Fitting a nanobody to a phage tail assembly chaperone

How does a binder cover an oily patch when charged and polar groups, which need water or a partner, sit right beside it? That was the problem posed by a site on the phage XkdN-like tail assembly chaperone, TAC. Every structure and binding effect here was computed, not measured.

The target was: MERKDMMTLLKRAVIQTLKEGFSISVYGERVPQKAKVPCFSVTVEETNQKRLLGRRRAVEAKLKVRYTGAEENDKKETAAAVADGLYEVLWLVGSAERFGARSMSHTMTEDGVDFFVTYGWQIIVEQQEALMERLEYNGEKVIGYEENEV

The starting nanobody, numbered sequentially like the target, was: QVQLQESGGGLVQPGSSLRLSCAASGFTFELYIMHWVRQAPGKGPEWVSSINSNGKKTNYATSVKGRFSISRDNPSKTLYLQMNSLRPEDSAVYYCARPKKIINLSNSYEFDYRGQGTQVTVSS

Here is the predicted structure of the unmutated complex.
């Protein structure tokens, strides 16, 4: 339909990296009530954009990778080992489009780990041609072209 | 508590086959790369084989490649070593071992748990 969505590529790269490194179930934004454990879930915690020169913006996305562990005698020790592994594998993700981690952190939870990683990229905001097309139509009502933020 | 228990060893003649099992409990087995290590009398420990967490990537010591096959069954938390064409130099106590790290990008292995081992003796 149009240009690639970098957020979708990033989420896919993170999910694939988790699957290859840990070989357990990985869920996206929706986690089923009967989700298998152990598992990961990958959600977008926060995004932001900053204006750069010209039509460029810097985009950052903070992802939350939640590890939920199985009930085992060493679940705290295993969760700590998972956190260590997440720092190793999420440092650089992707193949054709690569994303390097700008920052990473984690907190231990009752059932596992909440791991946070921030990636970034630049986008080019398309010129406001929708507004210019309105002017060219000599007063005809024109369906406004809206930039899709988010 | 983490437990690993090997079984399946025995006294066999050269050319025979044996299948070792390692029952794991007390940890999330499916997250770990698992290893077989052996130790013959009067020798240091020798790494034998490894298998990644989902069972798709295996590695073998040169001395056993082509004769041994490592596998795992994550639902039953069991690790296996199929040993074919056994030789007298394969005689050793065989241990399954859990590495300290879930992700290890180096060539060196630190193990934080192993079982008591199972004896394999190959003699004519």
């Amino acid at each position: 339909m149009e240009r690639k969505d970098m957020m979708t590529l990033l989420k896919r790269a993170v999910i694939q990296t988790l699957k290859e490194g840990f070989s357990i179930s990985v869920y996206g934004e929706r986690v089923p009530q009967k989700a298998k454990v152990p598992c990961f879930s990958v959600t977008v915690e926060e995004t932001n954009q900053k204006r750069l020169l010209g039509r460029r913006r810097a985009v950052e996305a903070k992802l939350k990778v939640r590890y939920t562990g199985a009930e085992e005698n060493d679940k705290k020790e295993t969760a700590a080992a998972v956190a260590d592994g997440l720092y190793e594998v999420l440092w650089l993700v992707g193949s054709a489009e690569r994303f390097g981690a700008r920052s990473m952190s984690h907190t231990m939870t009752e059932d596992g780990v909440d791991f946070f990683v921030t990636y970034g990229w630049q986008i080019i905001v398309e010129q406001q041609e929708a507004l210019m097309e309105r002017l060219e139509y000599n007063g005809e009502k024109v369906i406004g072209y809206e930039e899709n933020e988010v | 508590q983490v437990q690993l228990q090997e079984s399946g060893g025995g006294l066999v003649q050269p050319g025979s086959s044996l299948r070792l099992s390692c029952a794991a409990s007390g940890f999330t087995f499916e997250l770990y790369i698992m290893h077989w290590v052996r130790q013959a009398p009067g020798k240091g420990p020798e790494w034998v084989s490894s298998i990644n967490s989902n069972g798709k990537k295996t590695n073998y010591a040169t001395s056993v490649k082509g004769r041994f096959s490592i596998s795992r069954d994550n639902p039953s938390k069991t690790l296996y070593l199929q040993m074919n064409s056994l030789r007298p130099e394969d005689s050793a106590v065989y241990y399954c071992a859990r590495p300290k790290k879930i992700i290890n990008l180096s060539n060196s292995y630190e193990f934080d748990y192993r079982g008591q081992g199972t004896q394999v003796t190959v003699s004519s």

Binder Leu31, in the CDR1 loop, and Ile102 and Ile103, in CDR3, gathered around target Phe22, while binder Arg98 formed salt bridges with target Asp74 and Glu77. Each trial made swaps in the best design so far, the parent sequence.

Let's talk about G26D+I102N+Y113L. It badly hurt predicted binding. Binder Ile102 had rested against target Phe22, Ala81 and Val82, probably a poor home for a polar amide, and Asp26 put a charge near the target's acidic loop. The variant had no reliable placement, so both explanations were guesses.

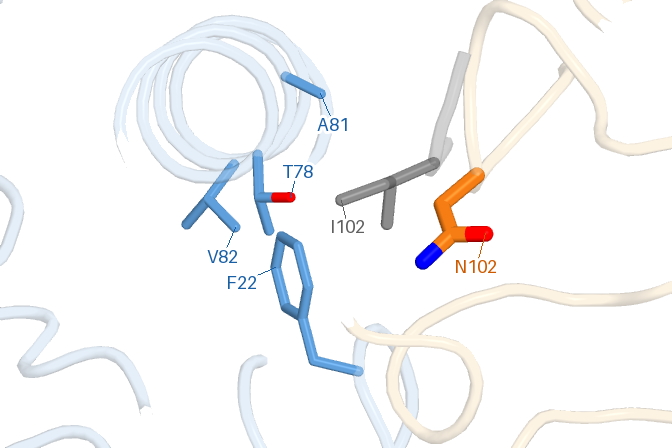
I102N, with the old side chain gray, the new one orange, and target Phe22, Ala81 and Val82 blue. These views use one predicted model apiece and draw its polar contacts as dashes; a bond that most other predictions lack is treated as absent in the text.

With T28N+E30F+D112N, the binder was predicted to be far looser than the parent sequence. Removing binder Asp112's charge could have eased repulsion from target Glu77, but binder Thr28 and Glu30, both against target Pro38, changed too. No dependable complex emerged.

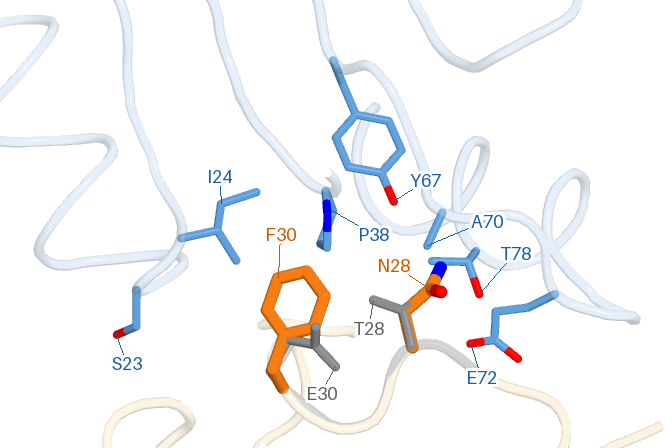
T28N+E30F, overlaid on the parent's pose near target Pro38 and Tyr67.

L31M+S53E+I102Y: a much worse binder by prediction, its position uncertain. Binder Leu31 had nestled against target Phe22, Ile24 and Tyr67, and binder Ser53 had hydrogen-bonded to target Ser23 and the Phe22 backbone. Longer side chains there, or a ring replacing Ile102, may have crowded the site.

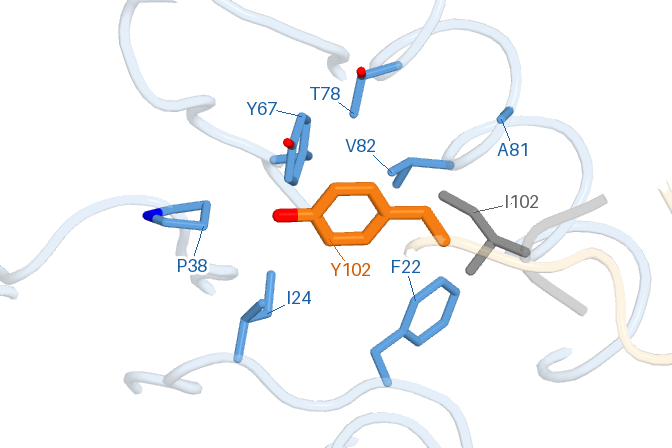
I102Y beside target Phe22, Ala81 and Val82.

Let's turn to S53G+S106T. It helped predicted binding and became the parent sequence. In CDR2, Gly53 gave up serine's hydrogen bonds and only grazed target Ser23, while binder position 106 made no lasting contact before or after. The contacts did not explain the gain.

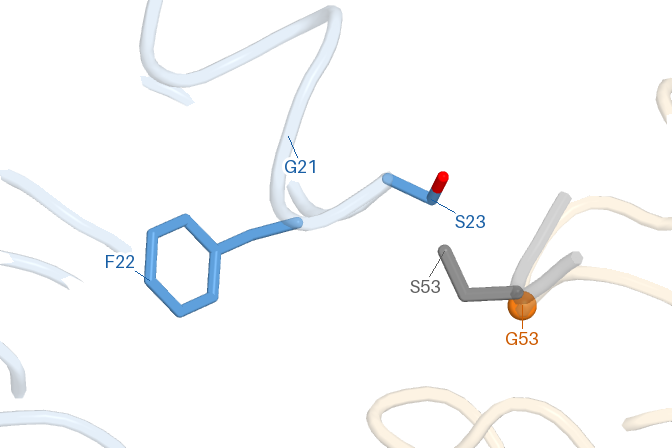
S53G beside target Gly21, Phe22 and Ser23.

For F27S+I102A+I103L, the prediction was a looser binder. Binder Ala102 gained a backbone hydrogen bond to target Ala81 but no longer reached Phe22, and binder Leu103 let go of target Gly21 and Val89. Binder Ser27 made only glancing contact. Thinner nonpolar coverage may have mattered, although salt bridges also changed.

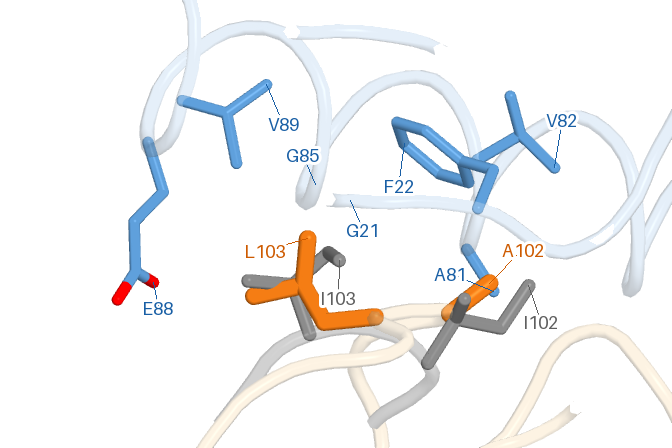
I102A+I103L near target Phe22, Ala81 and Val89.

G53T+I103T+L105K: a far worse predicted binder, with no trustworthy placement. Binder Ile103 had covered target Gly21, Phe22, Gly85 and Val89. Smaller, polar threonine plausibly suited that surface poorly, though the other swaps could have contributed.

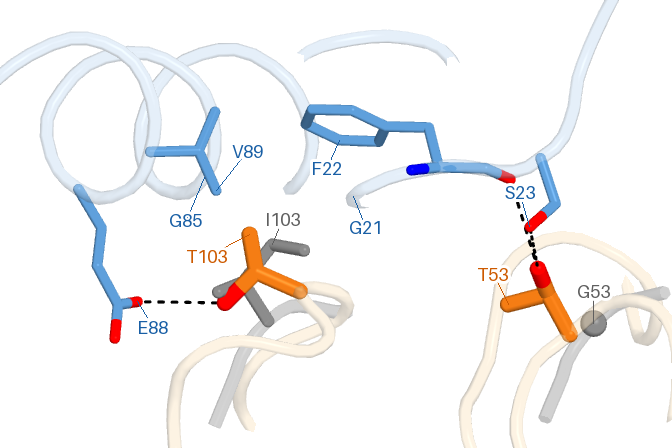
G53T+I103T near target Phe22, Ser23 and Val89.

Now consider T28Y+G53H+R98H. It sharply hurt modelled binding and left the geometry unresolved. Histidine, shorter and mostly neutral, would hardly reproduce binder Arg98's salt bridges to target Asp74 and Glu77. The other swaps put rings where small residues had faced the target.

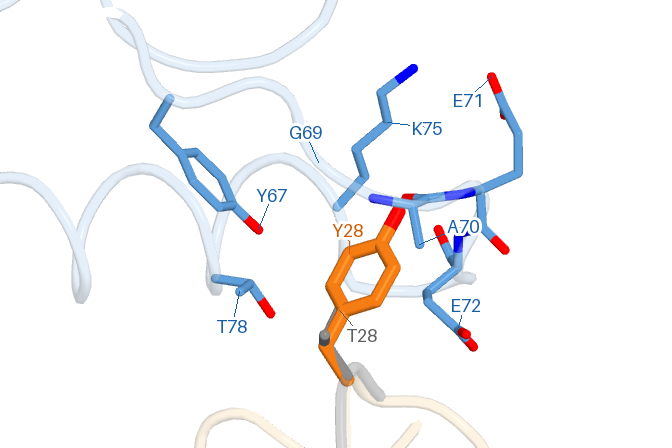
T28Y, overlaid on the parent's pose near target Tyr67, Glu72 and Thr78.

With G26H+Y32N, the computed binding was much looser. The nanobody shifted, its His26 merely brushed target Asn73 and Asp74, and its Asn32 lost tyrosine's light touch on target Thr78 and Ala81. CDR1 may have needed glycine's flexibility, tyrosine's reach, or both.

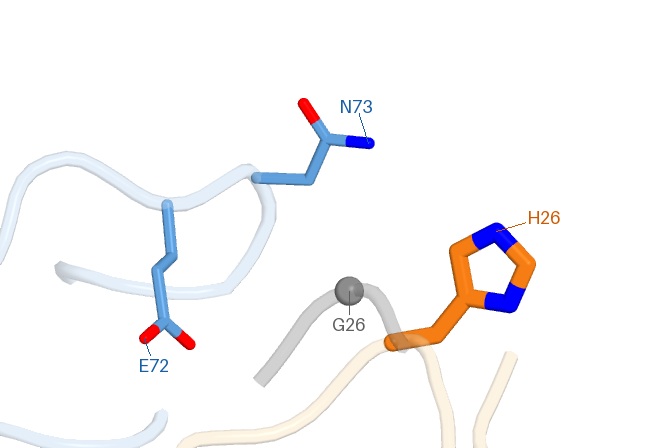
G26H beside target Glu72 and Asn73.

F27S+P99A: a far better predicted binder, and the new parent sequence. Where binder Phe27 had skimmed target Glu72 and Asp74, serine hydrogen-bonded to Asp74. Binder Gln1 and Gly26 gained backbone hydrogen bonds with target Asn73, as though removing the ring let the chains approach. Binder Ala99 made no steady contact, but losing proline may have relaxed CDR3, so neither swap could take sole credit.

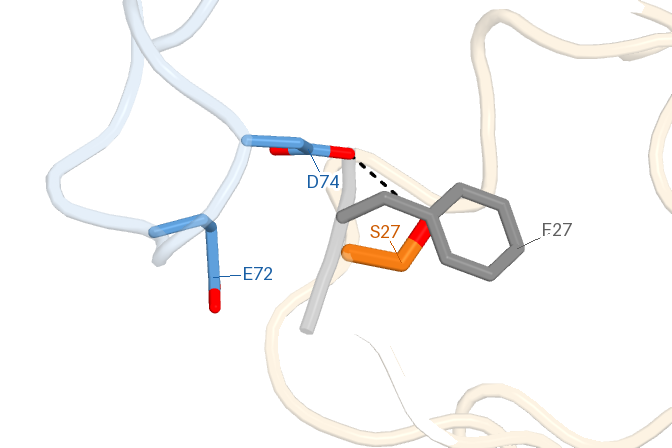
F27S beside target Glu72 and Asp74.

Let's talk about T28H+E30F. It hurt predicted binding severely, leaving no credible arrangement. Binder Thr28 had by now fitted against target Pro38 and Thr78 while hydrogen-bonding to Asp74, and binder Glu30 also touched Pro38. Rings were perhaps too bulky for this corner.

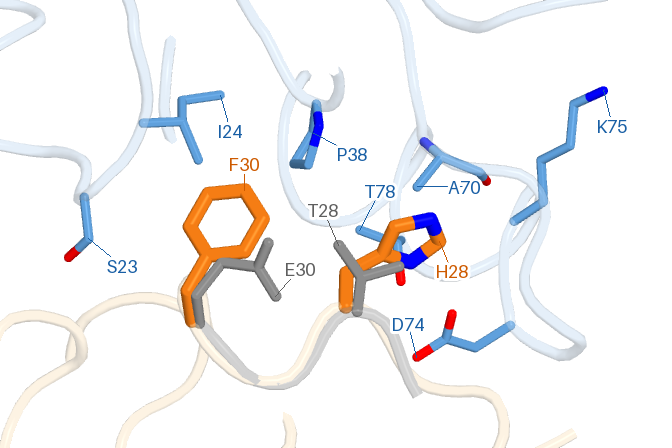
T28H+E30F, overlaid on the parent's pose near target Pro38, Asp74 and Thr78.

The variant G53L+R98Q+I103L was expected to bind far more loosely. Neutral glutamine could not replace binder Arg98's charge pairing with target Asp74 and Glu77, and leucine at binder position 53 may have crowded target Ser23. With no reliable structure, the cause stayed open.

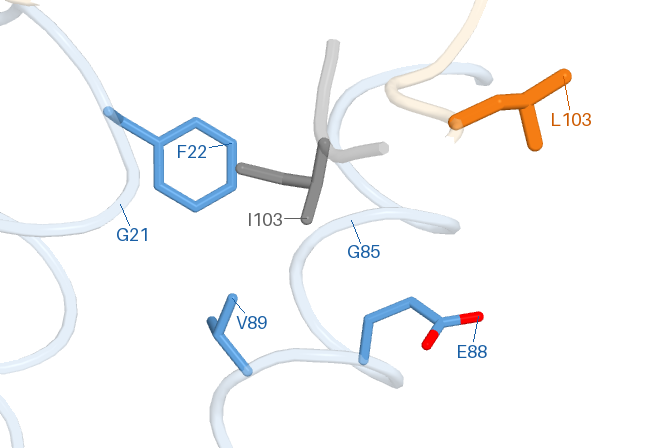
I103L, overlaid on the parent's pose near target Phe22, Gly85 and Val89.

S27F+G53S: a worse binder by prediction. Restoring binder Phe27 removed serine's bond to target Asp74, and the backbone hydrogen bonds from binder Gln1, Gly26 and Thr28 to that target loop vanished too. Binder Ser53 did not recover its original bonds. Ala99 was still present, so it evidently could not hold those contacts alone.

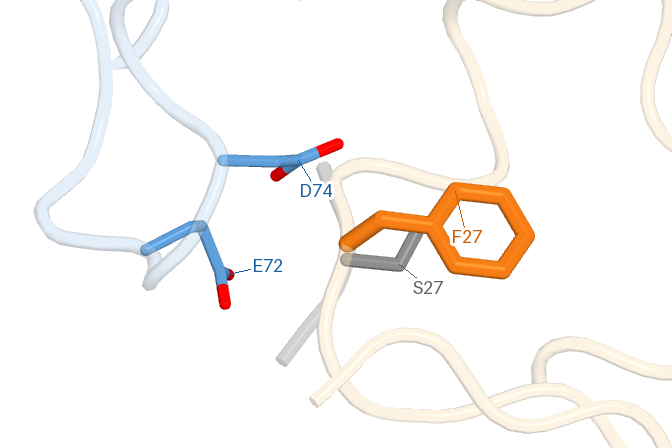
S27F beside target Glu72 and Asp74.

Let's look at E30D+Y32P+I102V. It greatly hurt computed binding, and the nanobody could not be placed with confidence. Binder Tyr32 had leaned on target Thr78 and hydrogen-bonded to it. Proline lacks that hydroxyl and might have distorted CDR1, while the other swaps shortened contacting side chains.

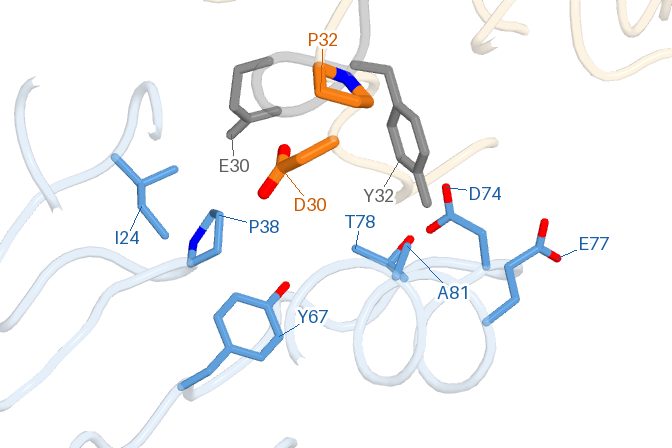
E30D+Y32P, overlaid on the parent's pose near target Pro38 and Thr78.

For S27F+I102V, the prediction was a far looser binder. Binder Val102 kept target Phe22 and Ala81 but lost Val82. With binder Phe27 back, the same hydrogen bonds to target Asn73 and Asp74 disappeared again, strengthening the suspicion that the ring obstructed them.

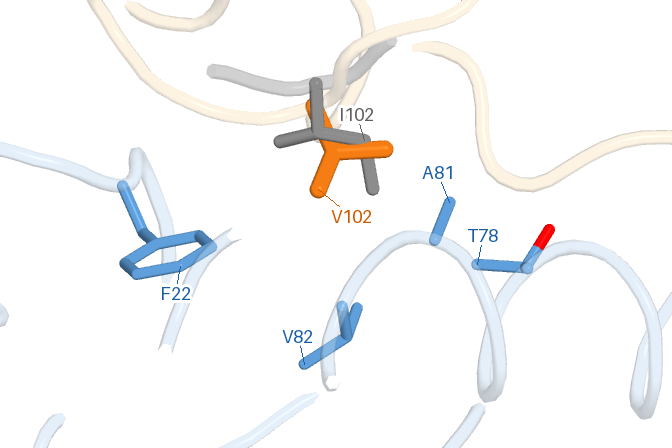
I102V beside target Phe22, Ala81 and Val82.

T28D+G53R: a much worse modelled binder, with no settled placement. Binder Thr28 had hydrogen-bonded to target Asp74, which aspartate would probably repel. Arginine also added considerable bulk where binder Gly53 had just reached target Ser23.

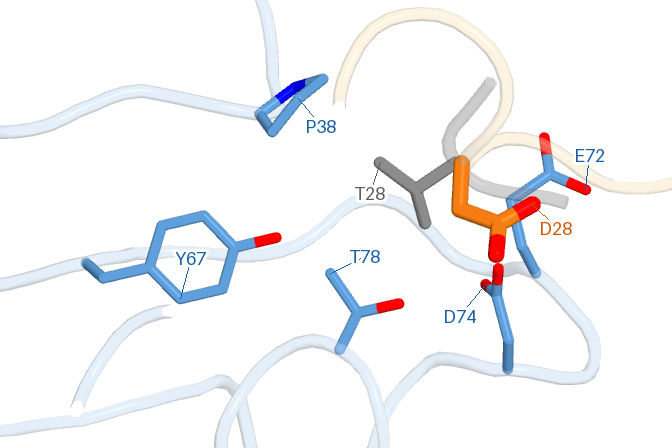
T28D, overlaid on the parent's pose near target Pro38, Asp74 and Thr78.

Let's talk about I102A+I103L+Y109R. It helped predicted binding and became the parent sequence. Binder Ala102 kept only target Ala81, but binder Leu103 retained isoleucine's partners and added target Glu88. Binder Lys101 formed a salt bridge with that glutamate, and binder Asn104 bonded backbone to backbone with target Gly21, although binder Ser27 lost its hydrogen bond. The swaps at 102 and 103 had earlier been part of a losing variant, so context apparently mattered. Binder Arg109, like the tyrosine before it, made no steady contact, though its charge might have attracted the acidic site from a distance.

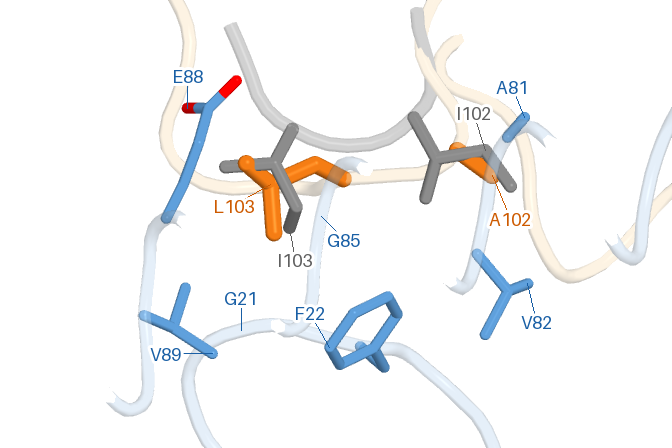
I102A+I103L near target Gly21, Ala81 and Glu88.

With G26N+E30Y, the binder was predicted to be far looser, its orientation unclear. Binder Gly26 had paired its backbone with target Asn73 and Asp74, a geometry that asparagine may have disturbed. Tyrosine also put a ring where binder Glu30 had met target Pro38.

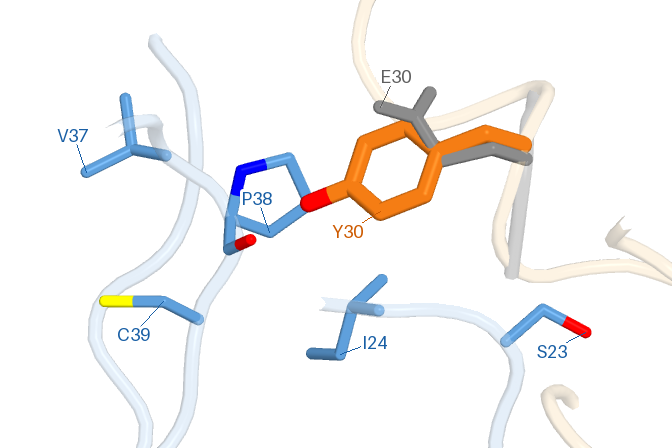
E30Y, overlaid on the parent's pose near target Ile24, Val37 and Pro38.

The best design overall carried F27S+S53G+P99A+I102A+I103L+S106T+Y109R. It was predicted to bind far better than the start, with a confidently modelled interface.

Its sequence was: QVQLQESGGGLVQPGSSLRLSCAASGSTFELYIMHWVRQAPGKGPEWVSSINGNGKKTNYATSVKGRFSISRDNPSKTLYLQMNSLRPEDSAVYYCARAKKALNLTNSREFDYRGQGTQVTVSS

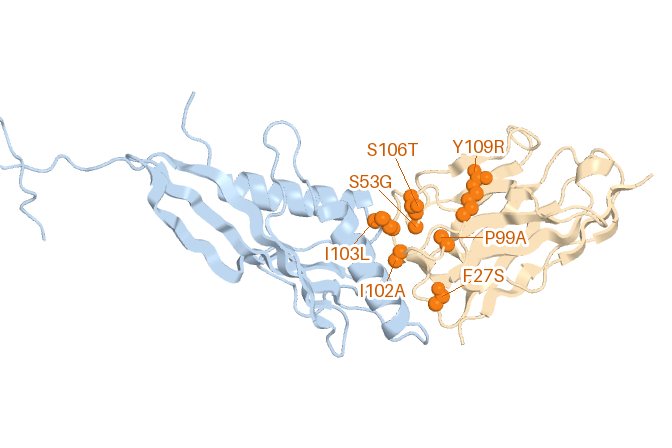
The final complex, with the target pale blue, the binder pale orange, and side chains that differ from the start as orange spheres.

So what did this target want? Around its Asn73, Asp74 and Thr78, the predictions favored a close, hydrogen-bonding CDR1, with glycine at 26, small serine at 27, threonine at 28 and tyrosine at 32. Over target Phe22 they favored aliphatic side chains at binder positions 31 and 103, with alanine sufficient at 102 in the final context. Positive partners met the acids: binder Lys77 at target Glu72, binder Arg98 at target Asp74 and Glu77, and binder Lys101 at target Glu88.

The predictions went against binders with rings at 27, 28 or 30, bulk at 53, polar residues at 102 or 103, or a lost charge at 98. Because swaps always came in groups, each of those preferences remained an inference.